The target was a putative transcriptional regulator from Bacillota.

Target sequence: MTRHKRERFKQLRRAYGTQDKVGAAVGVTGTMIRYIENGNATPSGKLMLKLSFLFDTPVNELFPDVEMEAQSEAVLDALR

Starting antibody Fv, with its heavy chain (HC) and light chain (LC) each numbered sequentially: VH: QVQLVQSGAEVKKPGSSVKVSCKASGYTLRGYLFNWVRQAPGQGLEWMGRVLFFFGWTDYAEKFKKRVTITADKSTSTAYMELSSLRSEDTAVYYCARLTNTPILRFYWGQGTLVTVSS VL: EIVLTQSPDFQSVTPKEKVTITCSANSAVEFFYWYQQKPDQSPKLWVHGANKLDSGVPSRFSGSGSGTDFTLTINSLEAEDAATYYCHHFDGDTSTFGGGTKVEIK

Every structure here was computed, and every verdict on binding is a prediction from a modeled interface rather than a measurement.

## Mutant 1

We begin with HC R98K, in CDR-H3, whose predicted effect was inconsequential. Arg98 had formed a salt bridge with target Asp56, while lysine only grazed it. That bridge seemed dispensable, perhaps because HC Arg30 also paired with Asp56. The starting design remained the parent sequence.

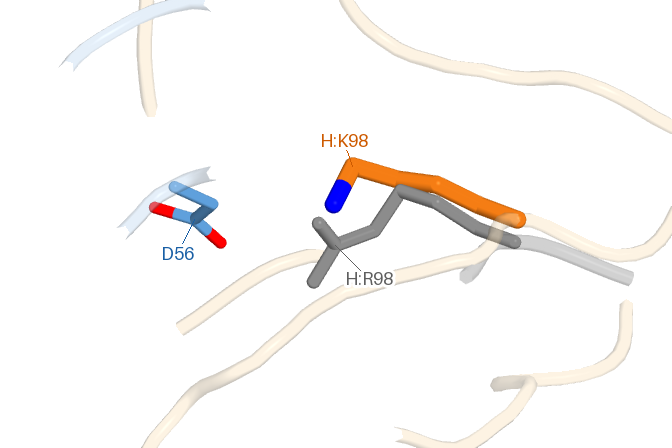
HC R98K beside target Asp56, with the old side chain in gray, the new one in orange and target residues in blue. In every panel, a dashed line is a polar contact in that particular model; the text counts only contacts that most of the models share.

## Mutant 2

LC E30W with LC F31I was expected to weaken binding severely. In CDR-L1, Glu30 had paired with target Arg14, and Phe31 had rested against target Gln11, Arg14 and Ala15. A charge and a broad ring went together, but the mutant yielded no reliable pose to examine. Both replacements were dropped.

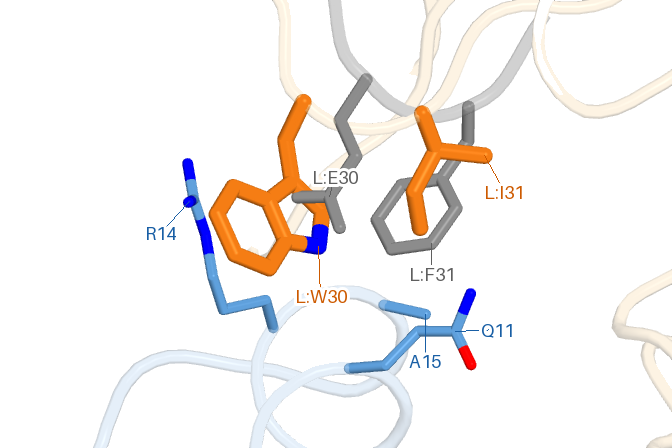
LC E30W and F31I with target Gln11, Arg14 and Ala15.

## Mutant 3

Per the model, HC G31P, HC T102S and LC G92S together probably boosted affinity. In CDR-H1, Pro31 traded glycine's backbone hydrogen bond to target Phe53 for nonpolar packing on Phe53 and Leu54. In CDR-L3, Ser92 kept the backbone bond to target Arg14 and added contact with Arg14, Gly17 and Thr18. HC position 102 stayed peripheral. Giving two glycines side chains plausibly improved the fit, though neither was tested alone. This became the parent sequence.

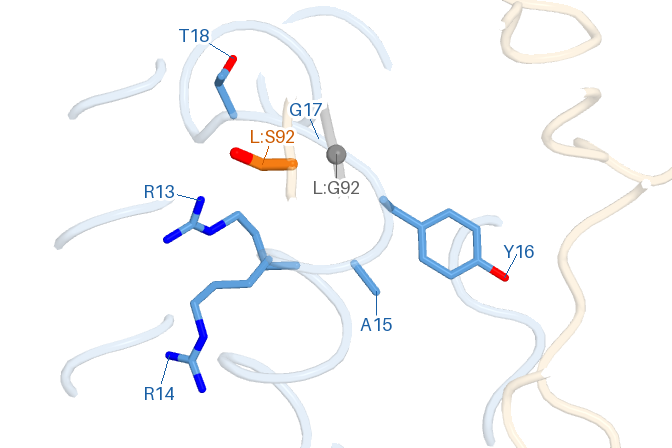
LC G92S along the target stretch from Arg13 to Thr18.

## Mutant 4

Next came HC T58L, LC E30F and LC S92N: no real change in predicted binding. HC position 58 lost its backbone hydrogen bond to target Lys21, and LC Phe30 packed on target Arg14 in place of the salt bridge. LC Asn92 preserved the backbone bond to Arg14. New HC contacts with target Tyr16 may have offset the losses. The parent sequence stood.

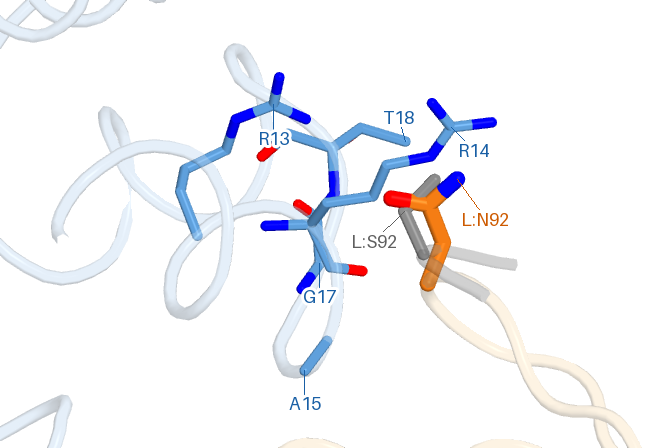
LC S92N near target Arg14, Gly17 and Thr18.

## Mutant 5

Predicted binding under HC T100S and HC S102N was improved. Before and after, these small polar CDR-H3 residues merely brushed target Asp56, with position 100 also near Tyr16. Elsewhere some packing was actually lost, so the contacts did not explain the gain. Both replacements entered the parent sequence.

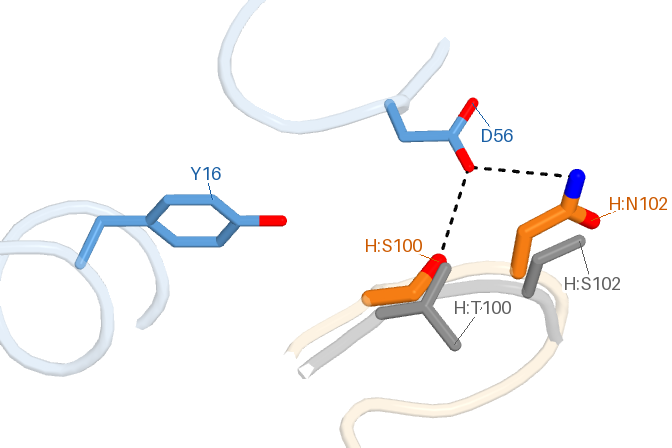
HC T100S and S102N near target Tyr16 and Asp56.

## Mutant 6

For HC W57M, in CDR-H2, the computed verdict was neutral. Tryptophan had lain against target Lys21 and hydrogen-bonded to its backbone. Methionine gave up that bond but kept the packing and reached target Ala25, so a flexible nonpolar chain apparently served as well as the ring. The parent sequence kept tryptophan.

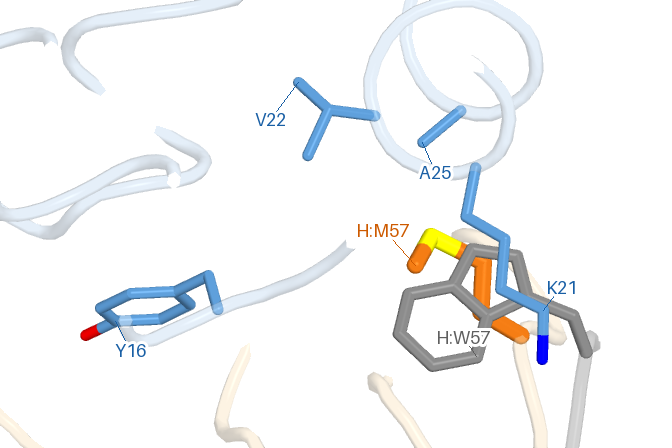
HC W57M with target Tyr16, Lys21, Val22 and Ala25.

## Mutant 7

LC D93E was expected to improve binding. Aspartate had hardly reached target Thr18, whereas glutamate packed against it, and neighboring LC Ser92 regained contact with target Arg14. Notice that the charge stayed the same, which suggested that the extra reach mattered. Glu93 joined the parent sequence.

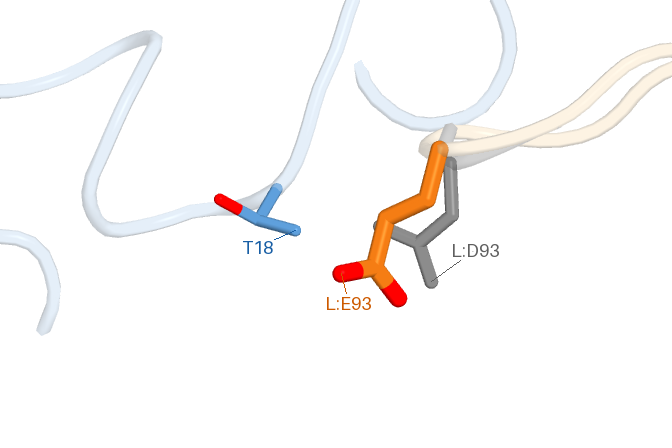
LC D93E beside target Thr18.

## Mutant 8

According to the model, HC R30K, HC F55L and LC F31I probably lowered affinity sharply. HC Lys30 kept the salt bridge to target Asp56 but lost arginine's packing on Phe53, and HC Leu55 still met target Ala25. LC Ile31 held only target Ala15, letting go of Gln11 and Arg14. F31I had now appeared in two steep declines, making the missing ring a suspect, though it was never changed alone. Nothing was kept.

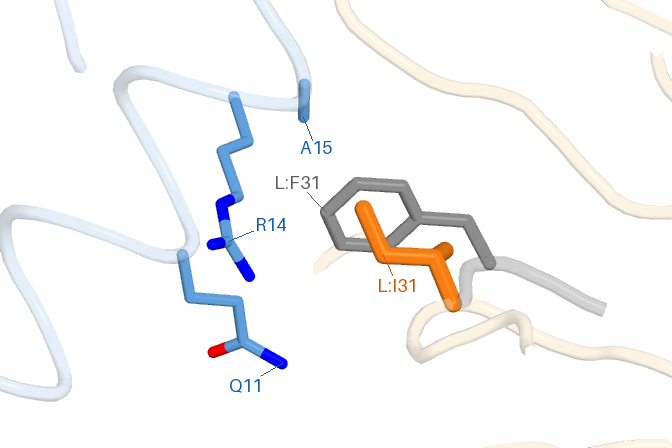
LC F31I facing target Gln11, Arg14 and Ala15.

## Mutant 9

Then HC L29V with LC E30W: a worse predicted binder. HC position 29 lost its faint touch on target Phe53, and LC Trp30 packed on target Arg14 without glutamate's salt bridge. Recall that phenylalanine had been tolerated there in mutant 4, so lost charge was probably not the whole story. Tryptophan's bulk or the shorter valine may have contributed. The parent sequence was unchanged.

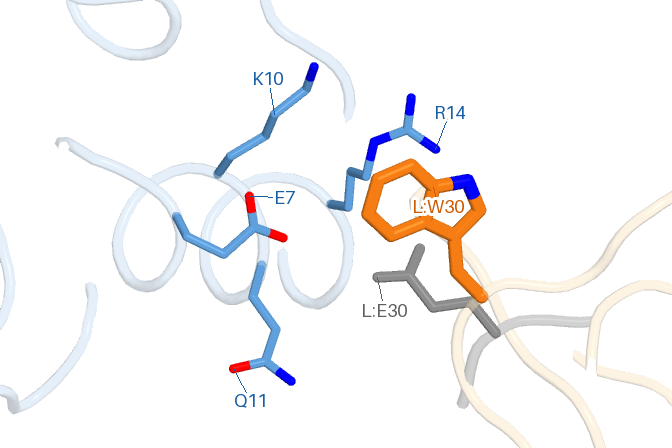
LC E30W with target Glu7, Lys10, Gln11 and Arg14.

## Mutant 10

Modeled binding under HC R30T, HC S100T and LC D91Y was badly impaired. HC Thr30, short and uncharged, still touched target Asp56 but lost the salt bridge and the packing on Phe53. HC Thr100 hydrogen-bonded to Asp56. LC Tyr91 gained packing on target Arg14, while its neighbor Ser92 lost packing on Arg14 and Thr18. Losing the arginine was a plausible cause, but so was crowding in CDR-L3. All were discarded.

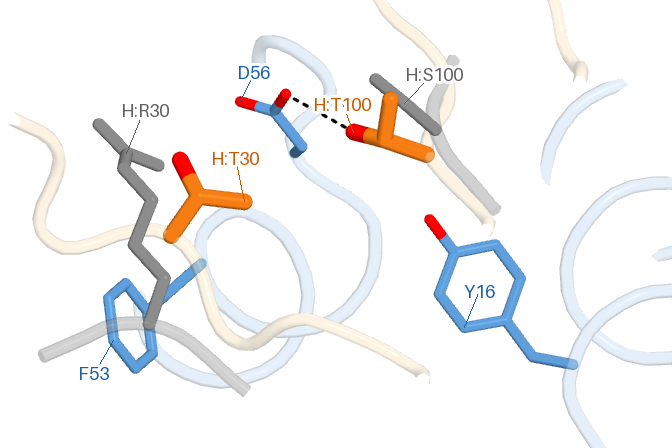
HC R30T and S100T with target Tyr16, Phe53 and Asp56.

## Mutant 11

For HC R50L with HC N101G, the computed verdict was strongly detrimental. Arg50 had only skimmed target Ala15 and Tyr16, and leucine made no lasting contact. Asn101 had hydrogen-bonded to target Arg8 and Thr57 and packed on Leu12, whereas glycine offered just a backbone bond to Arg8. The asparagine's amide may have anchored CDR-H3, although Arg50 could have mattered too. The parent sequence stayed.

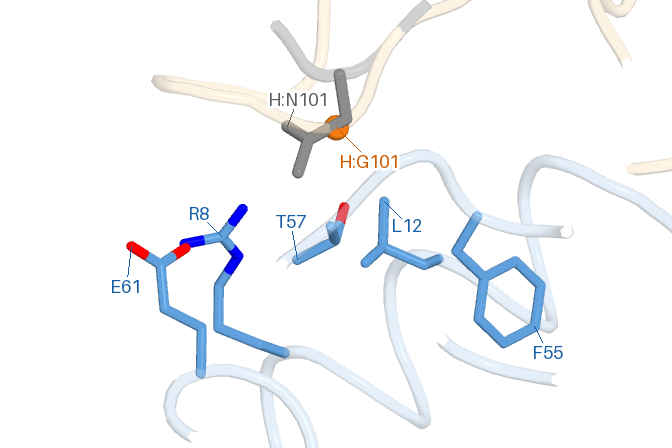
HC N101G among target Arg8, Leu12, Phe55, Thr57 and Glu61.

## Mutant 12

HC Y32R, W57M and N102S were together expected to strengthen binding. Tyr32 had no stable contact by this point, but arginine formed a salt bridge with target Asp56. Met57 maintained the packing on target Lys21, and Ser102 lay at the fringe, near target Arg8. Since W57M had been neutral earlier, the new charge pair was an appealing explanation, though contacts around target Tyr16 also rearranged. This became the parent sequence.

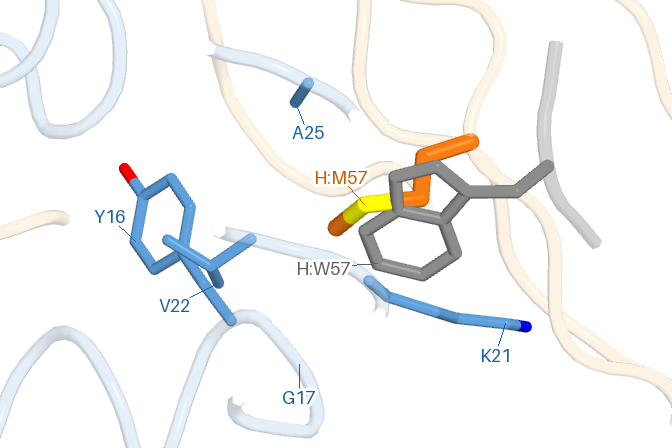
HC W57M near target Tyr16, Lys21 and Ala25.

## Mutant 13

Per the model, HC L29F, HC G56D and LC K52N probably did not alter affinity. None of these positions held steady contact with the target, before or after, and small gains and losses elsewhere seemed to cancel. The replacements were not retained.

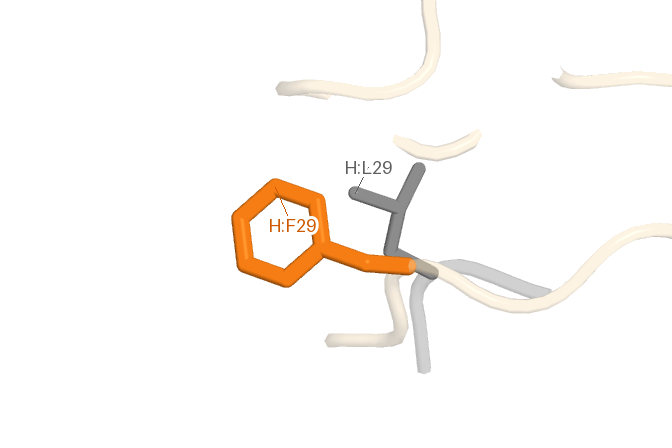
HC L29F, with no target residue close enough to draw.

## Mutant 14

Now HC L33P, L99F and L105G: a far worse predicted binder. Pro33 still packed on target Tyr16, and the larger Phe99 pressed on target Ala15. Gly105, however, gave up leucine's packing on target Gln11 and Ala15, and HC Asn101 switched hydrogen-bond partners. Lost nonpolar cover or reshaped loops could have been responsible. The parent sequence was left intact.

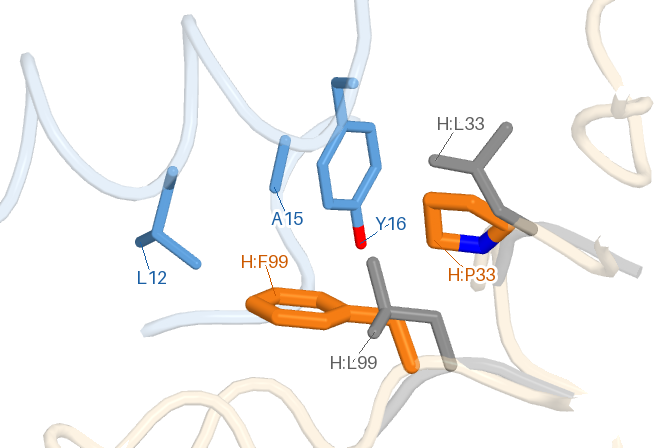
HC L33P and L99F with target Leu12, Ala15 and Tyr16.

## Mutant 15

Predicted binding under HC L29F, HC G56D and LC T94G was preserved. HC Phe29 just grazed target Phe53, and the other positions stayed clear of the target. As in mutant 13, changes outside the contact surface seemed to offer little, and they were not adopted.

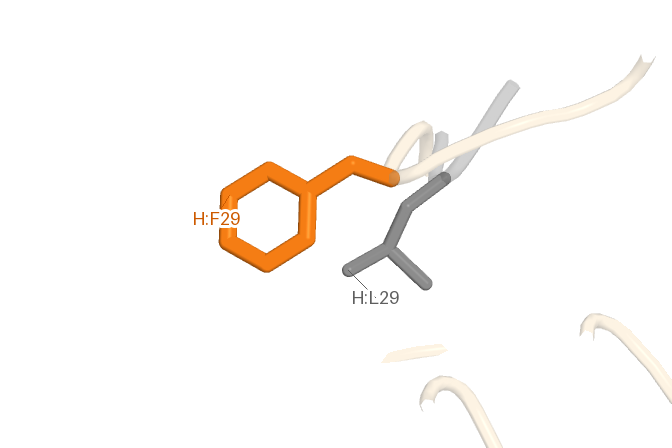
HC L29F, drawn without target residues because none lay close enough.

## What the target wanted

The best design overall was mutant 12, predicted to bind far better than the start, with a confidently modeled interface. It carried HC G31P, Y32R, W57M, T100S and T102S, plus LC G92S and D93E.

Final sequence: VH: QVQLVQSGAEVKKPGSSVKVSCKASGYTLRPRLFNWVRQAPGQGLEWMGRVLFFFGMTDYAEKFKKRVTITADKSTSTAYMELSSLRSEDTAVYYCARLSNSPILRFYWGQGTLVTVSS VL: EIVLTQSPDFQSVTPKEKVTITCSANSAVEFFYWYQQKPDQSPKLWVHGANKLDSGVPSRFSGSGSGTDFTLTINSLEAEDAATYYCHHFDSETSTFGGGTKVEIK

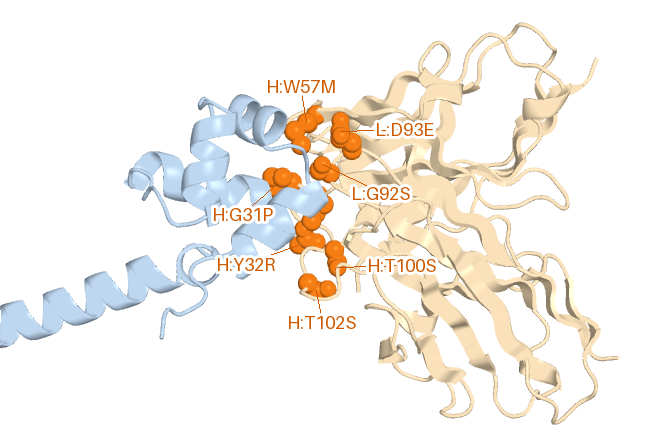
The final complex, with the target in pale blue, the binder in pale orange and side chains that differ from the start as orange spheres.

So what did the predictions favor? At target Asp56, they favored positive charge from CDR-H1, supplied by HC Arg30 and Arg32. Target Phe53 and Leu54 suited nonpolar rings, namely HC Pro31, Phe54 and Phe55, while HC Leu33 and Leu52 covered Tyr16. Target Lys21 accepted tryptophan or methionine at HC 57, with HC Asp59 providing a countercharge. HC Asn101 offered the polar side chain that reached target Thr57.

Along the target helix bearing Gln11, Arg14 and Ala15, the predictions favored substantial hydrophobic side chains at LC Phe31, LC Phe90 and HC Leu105, with LC Glu30 pairing with Arg14. Toward target Gly17 and Thr18, they favored a small serine at LC 92 and glutamate's reach at LC 93.

The replacements to avoid, with the caution that each came in company, were isoleucine at LC 31, tryptophan at LC 30, shorter side chains at HC 30, and glycine at HC 101 or 105.